# Substitutions in a minibinder against a cyclophilin-like protein

The target was a cyclophilin-like domain-containing protein from Acidaminobacter sp.

Target sequence: MIITAGSYNFTVTLEKNSSAEALKQYLANEPVTLSLDDYAGMEKVGDLGTTLPRNDTQITTISGDVILYLGDQFSIYYGKNSWNFTMLGHIDDVEHLEEALGKGSIEVTLSLN

Starting binder: DKKKRKSFERMIDQAKEIAPLADPEDAKIAIGLIAFLTYMLNSGLAYKLSEDELQALAKAVTEFLSEVPEKVVAKANQ

Modelled complex:
Amino acid sequence: MIITAGSYNFTVTLEKNSSAEALKQYLANEPVTLSLDDYAGMEKVGDLGTTLPRNDTQITTISGDVILYLGDQFSIYYGKNSWNFTMLGHIDDVEHLEEALGKGSIEVTLSLN
Amino acid sequence: DKKKRKSFERMIDQAKEIAPLADPEDAKIAIGLIAFLTYMLNSGLAYKLSEDELQALAKAVTEFLSEVPEKVVAKANQ
């Protein structure tokens, strides 16, 4: 999966779970653009536009973690939080992640390719 | 202001989830957070916060609440 933020593209290695499979089906026909907001100085989070199956477990996030919260919220972590989350995947290379995300609300595009 | 409302609702909901799991001292703090954050939302004071103030508040609340599950896991491993 690819996350596009402005001129930056991030390759995401998806988890092997029903949540990540449903995400691939959601993206199957066309890319999806999301509006993400800062929360707690730790993540960019917004509505996914659909509800996916939940596979929640206790997770301590690291920069680059891609999280499903409550089945319908999509999150990219750049900080640490410990909570009961569904792991969707992880950004392979986080070197420019915070630069790409910037401060404030951002639009990102999710695509399979 | 949908973003501020969503942030407050998330803090309140997570504090409600934590209160029954916490030891007595942390539970008192979580209950206090529920009451005060609900007051701020219902009175409109939540919407008077700047973006920086909202982020700082949410950060502090999240740091406190996230420690409770970590303590529960640590106890289970003893």

All structures and outcomes here came from computational models, and none was checked by experiment.

## Trial 1: A58V + E63Q

In binder helix 3, Ala58 rested against the target's Tyr39 and Ala40, while Glu63 grazed its Met42. The pair was predicted to diminish binding, so the starting sequence remained the working design.

Val58 kept the same partners, Gln63 had no lasting contact, and binder Gln55 lost its hydrogen bond to the target's Gly41 backbone. Beta-branched valine may have suited the helix poorly, though neither substitution was tested alone.

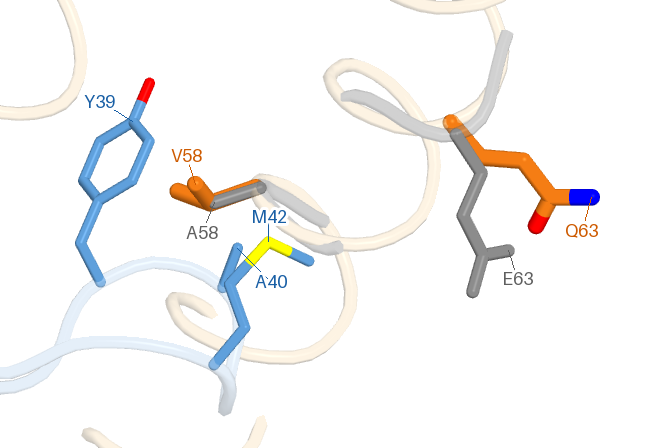
A58V + E63Q near target Tyr39, Ala40 and Met42, with old side chains gray, new ones orange and target residues blue. Throughout, dashed lines are the polar contacts of just the one model drawn; only those that persist from model to model count as bonds in the text.

## Trial 2: S7F + E63Y

Ser7, in binder helix 1, lay against target Tyr39, and Glu63 brushed target Met42. Introducing both aromatics was predicted to diminish binding sharply.

Phe7 still met Tyr39, Tyr63 found no stable partner, and the bond to target Gly41 was again lost. These contacts did not explain so large a drop.

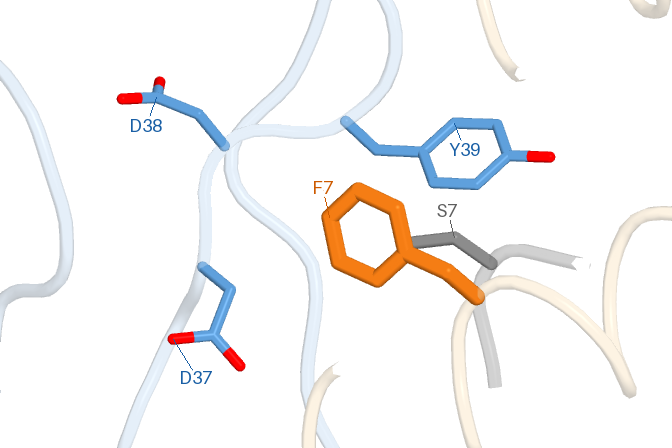
S7F beside target Asp37, Asp38 and Tyr39.

## Trial 3: Q14W

Gln14 of binder helix 1 hydrogen-bonded to the target's Tyr69 and leaned on its Trp83. Tryptophan was predicted to diminish binding severely.

The complex could no longer be modelled with confidence. Possibly the rigid indole could not fit where a slim, polar side chain had been.

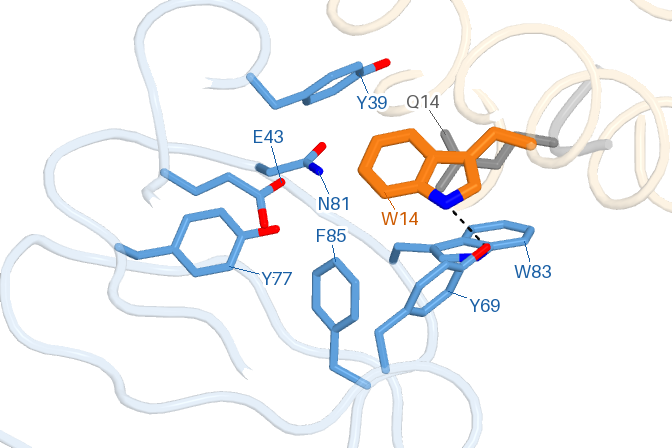
Q14W among target residues including Tyr39, Tyr69 and Trp83.

## Trial 4: S7D + A58L

Both binder residues bordered target Tyr39, with Ala58 also touching target Ala40. Together the substitutions were predicted to boost binding, and they entered the working design.

Asp7 and Leu58 kept those partners, although binder Gln55 lost its bond to target Gly41 and binder Leu65 eased away from target Trp83. Leucine, which favors helices, may have covered the nonpolar Tyr39/Ala40 patch more fully, but this trial could not apportion the credit.

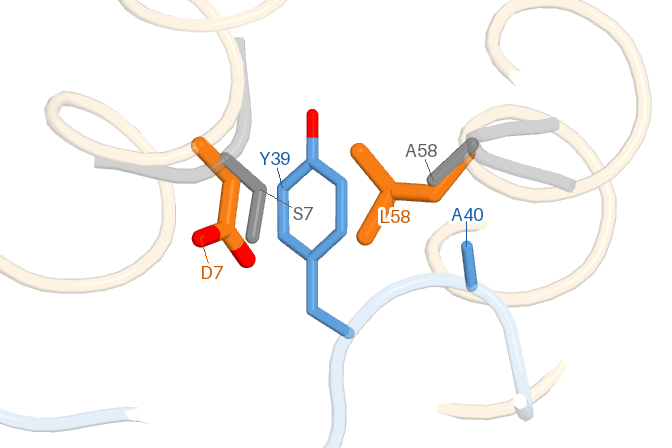
S7D + A58L with target Tyr39 and Ala40.

## Trial 5: T62Y

Thr62, in binder helix 3, sat against target Met42. Tyrosine here was predicted to diminish binding greatly.

Yet Tyr62 touched the target's Ala40, Met42 and Asn81 and hydrogen-bonded to its Lys80 and Asn81 backbone, while binder Leu65 returned to target Trp83. The added contacts did not explain the loss; perhaps accommodating the ring strained the fit.

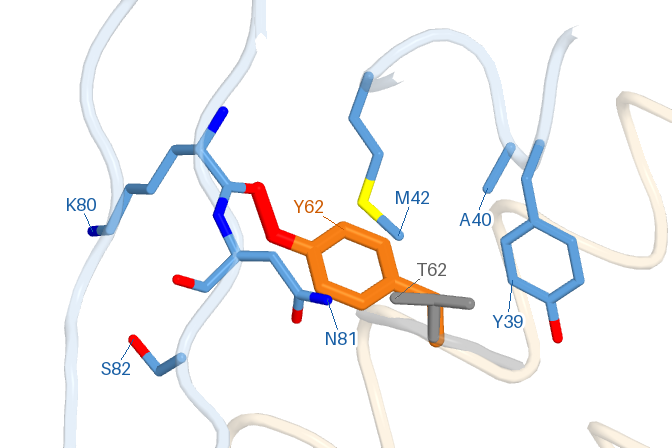
T62Y with target Ala40, Met42, Lys80 and Asn81 among the surrounding residues.

## Trial 6: P69Q

The binder's Pro69 lay within helix 3, against target Trp83. Glutamine was predicted to boost binding and was carried forward.

Gln69 touched the target's Gln58, Ser82 and Trp83 and hydrogen-bonded to its Asn84. Binder Ser66 also gained a hydrogen bond to the target's Ser82 backbone. Proline lacks the backbone NH that helices rely on, so replacing it may have helped this segment settle against the target.

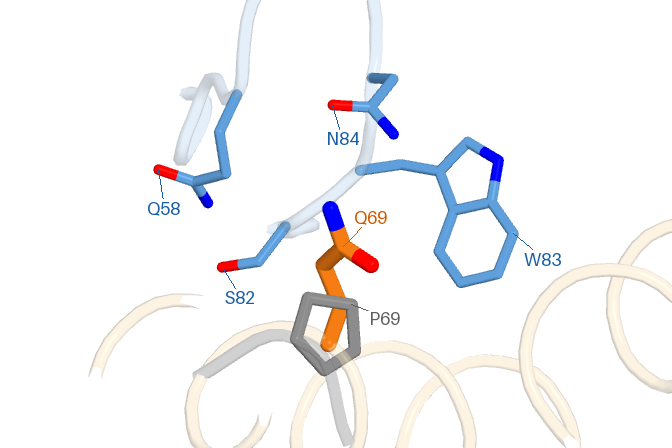
P69Q with target Gln58, Ser82, Trp83 and Asn84.

## Trial 7: L65F

Leu65 of binder helix 3 now only skimmed target Trp83. Phenylalanine left predicted binding essentially unchanged and was not kept.

Phe65 did pack against the indole, but extra coverage of that ring apparently added little.

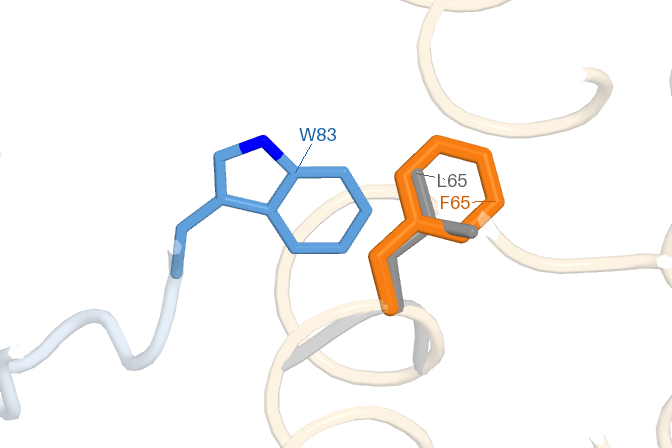
L65F beside target Trp83.

## Trial 8: R10G + Q55M

Arg10, in binder helix 1, formed a salt bridge with target Glu43 and lay against target Tyr39 and Tyr69. Binder Gln55, in helix 3, touched target Asp38 and hydrogen-bonded to the Asp38 and Ala40 backbone. Replacing both was predicted to diminish binding steeply.

Gly10 made no lasting contact, and Met55 touched Asp38 and Ala40 without hydrogen bonds. Either loss of polar anchoring could have mattered, as could glycine's tendency to loosen helices.

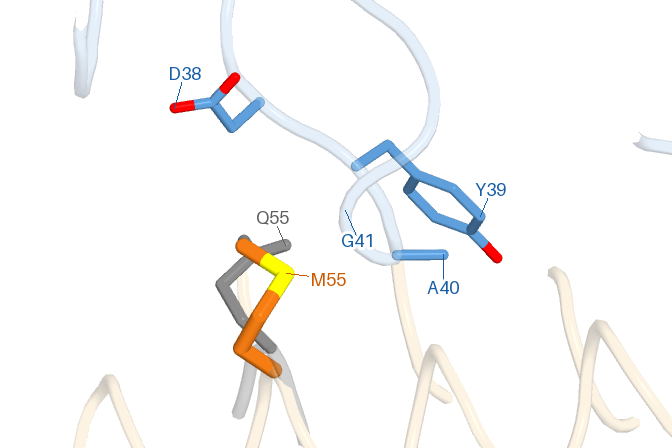
Q55M with target Asp38, Tyr39, Ala40 and Gly41.

## Trial 9: Q69M

Binder Gln69 contacted the target's Gln58, Ser82 and Trp83 and hydrogen-bonded to its Asn84. With methionine, predicted binding held steady, and glutamine stayed.

Met69 preserved the packing without the hydrogen bond, suggesting that the bond was dispensable.

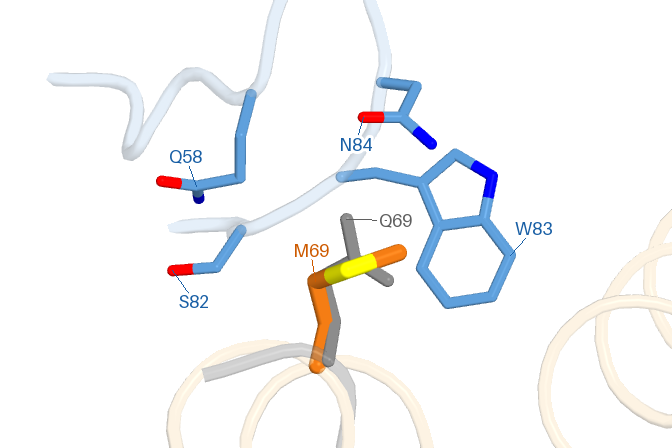
Q69M with target Gln58, Ser82, Trp83 and Asn84.

## Trial 10: R10P + E70F

Binder Arg10 engaged the target's Glu43, Tyr39 and Tyr69. Glu70, in binder helix 3, formed a salt bridge with target Lys80 and a hydrogen bond with target Ser82. This combination was predicted to diminish binding drastically.

Pro10 retained only Tyr39, and Phe70 merely grazed target Gln58, Thr60 and Ser82. Binder Thr62 lost target Ala40, and binder Gln69 lost target Gln58 and Ser82. Removing the charge pairs while putting proline into a helix probably compounded the damage.

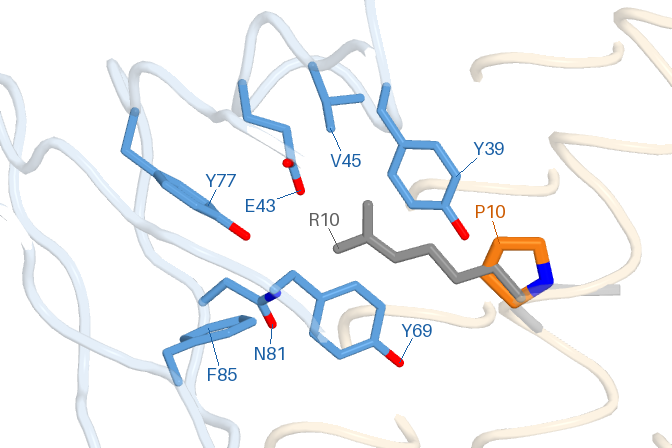
R10P among target residues including Tyr39, Glu43 and Tyr69.

## Trial 11: K6L

Lys6, in binder helix 1, formed a salt bridge with target Asp47. Leucine made no appreciable difference to predicted binding and was not adopted.

Leu6 had no steady partner. The bridge seemed to be worth little, as is common when water competes for the charges.

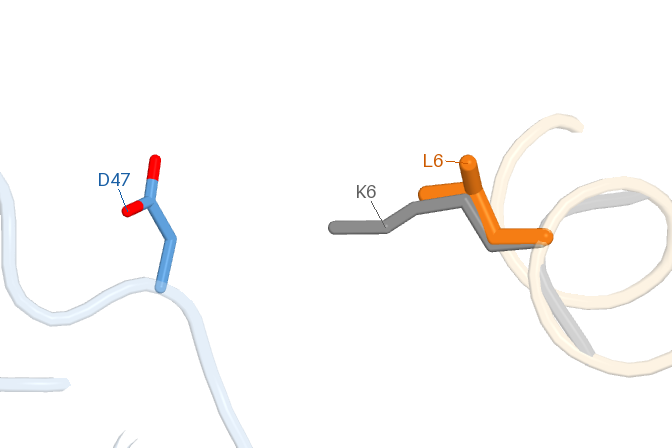
K6L near target Asp47.

## Trial 12: Q69N

This substitution shortened binder Gln69, which spanned the target's Gln58, Ser82, Trp83 and Asn84. Predicted binding stayed about level, so glutamine remained.

Asn69 hydrogen-bonded to Gln58 and Ser82 and still touched Trp83, while binder Glu70 lost its hydrogen bond to Ser82. With glutamine, methionine and asparagine performing alike, the earlier gain probably came from removing proline or from reaching Ser82, which all three did.

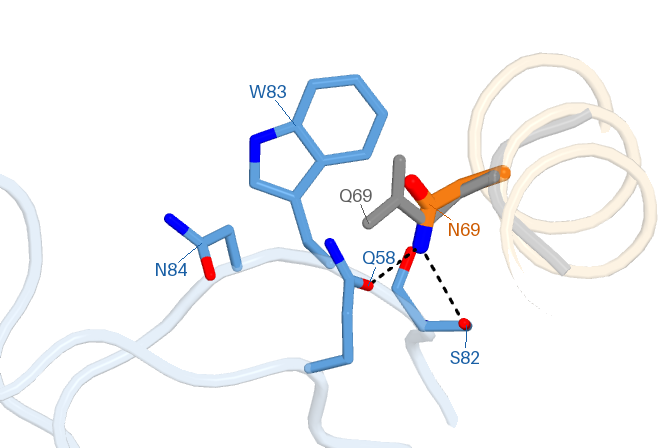
Q69N with target Gln58, Ser82, Trp83 and Asn84.

## Trial 13: D7S

Binder Asp7 rested on target Tyr39. Restoring serine had a neutral predicted effect, and the working design kept aspartate.

Ser7 scarcely reached the ring. Because this variant isolated A58L from its original partner, it pointed to leucine as the likely source of the gain in trial 4.

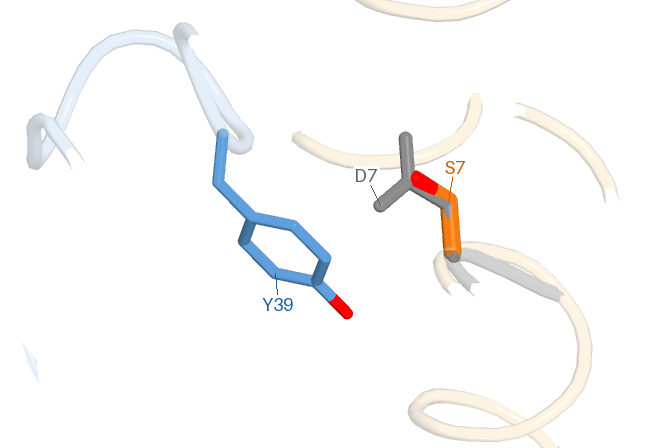
D7S beside target Tyr39.

## Trial 14: D7Y + K59L

Binder Asp7 touched target Tyr39, and Lys59, in binder helix 3, lay against target Ala40. The pair was predicted neither to boost nor to diminish binding and was set aside.

Tyr7 hydrogen-bonded to the target's Asp37 and Asp38 backbone and packed against its Asp38, Tyr39 and Val45. Leu59 only brushed target Ala40 and Met42, and binder Ser66 lost its packing on target Ser82. Target Asp37 gained a salt bridge with binder Lys3 but also came near the like-charged binder Glu51. Gains and losses may have cancelled. An aromatic could evidently fit at position 7, so bulk there seemed an insufficient explanation for trial 2.

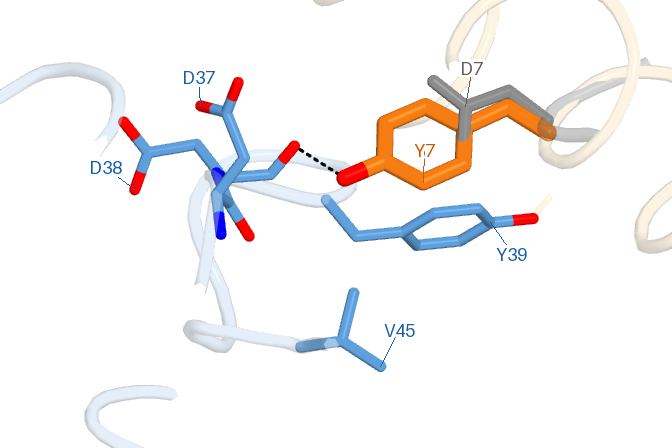
D7Y with target Asp37, Asp38, Tyr39 and Val45.

## Trial 15: E63D + L65F

Binder Glu63 and Leu65 made glancing contact with target Met42 and Trp83, respectively. Predicted binding hardly moved, and neither substitution was kept.

Asp63 remained marginal, and Phe65 again packed on Trp83 without evident benefit. Both trials that removed the charge at binder position 63 had fared worse, but accompanying substitutions left its role uncertain.

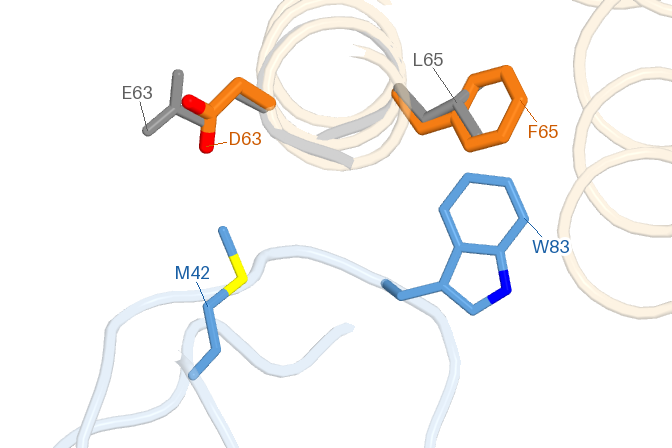
E63D + L65F near target Met42 and Trp83.

## Trial 16: E17M + E70F

Glu17, in binder helix 1, leaned on target Trp83, while binder Glu70 bonded with target Lys80 and Ser82. The double substitution was predicted to diminish binding.

Met17 maintained the Trp83 contact, but Phe70 only skimmed target Thr60 and Ser82, and binder Gln69 again lost target Gln58 and Ser82. Phenylalanine cannot replace a carboxylate's polar bonds, making E70F the likelier cause, though it was never tested alone.

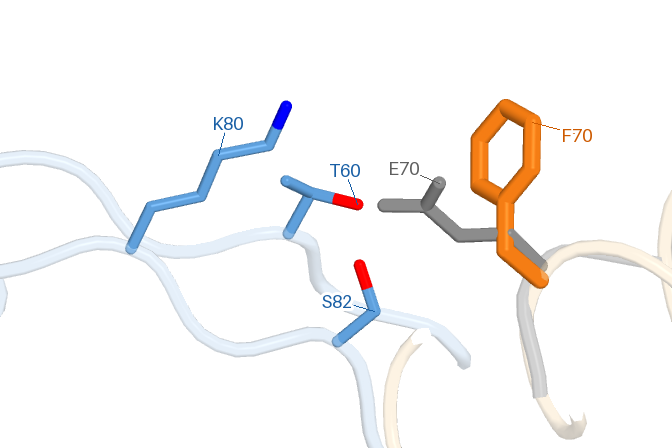
E70F with target Thr60, Lys80 and Ser82.

## Trial 17: R10E

Binder Arg10 paired with target Glu43 and lay along target Tyr39 and Tyr69. Reversing its charge was predicted to diminish binding, and arginine stayed.

Glu10 touched and hydrogen-bonded to Tyr69 but lost Tyr39 and the salt bridge. This site probably preferred a long cation that could both cover the rings and reach Glu43.

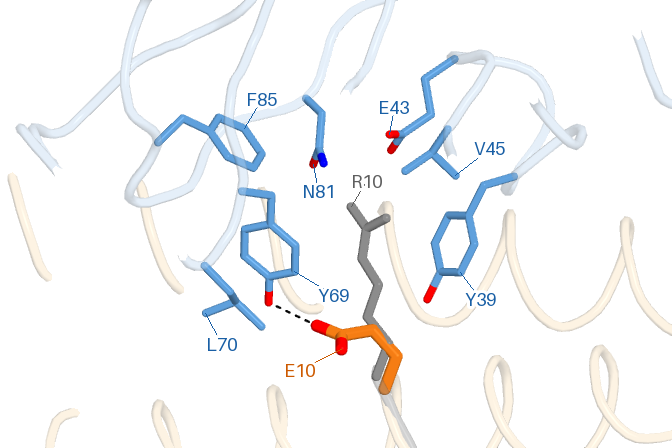
R10E among target residues including Tyr39, Glu43 and Tyr69.

## The resulting design

The best design carried S7D + A58L + P69Q. Its interface was modelled confidently, and it was predicted to bind far better than the starting sequence.

Final binder: DKKKRKDFERMIDQAKEIAPLADPEDAKIAIGLIAFLTYMLNSGLAYKLSEDELQALLKAVTEFLSEVQEKVVAKANQ

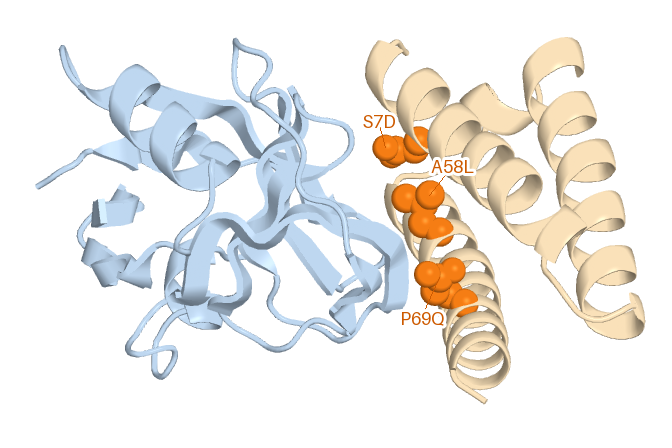
The final complex, with the target pale blue, the binder pale orange and side chains differing from the start as orange spheres.

## What this target wants from a binder

The predictions favored binder helices 1 and 3 covering the target's Tyr39, Ala40 and Trp83, supported by specific polar contacts. In helix 1, that meant arginine at position 10 for target Glu43 and the nearby tyrosines, and glutamine at 14 for target Tyr69 and Trp83.

In helix 3, they favored leucine at 58 over target Tyr39 and Ala40, compact threonine at 62 against target Met42, and glutamine, methionine or asparagine at 69 beside target Ser82 and Trp83. Binder Gln55, bonding to the target backbone, and binder Glu70, pairing with target Lys80, also looked worth keeping, although that evidence came only from double substitutions. Binder positions 6, 7 and 65 tolerated some variation.

The models argued against tryptophan at binder position 14, tyrosine at 62, proline at 69 and giving up the arginine at 10. Extra aromatic contacts did not by themselves boost predicted binding.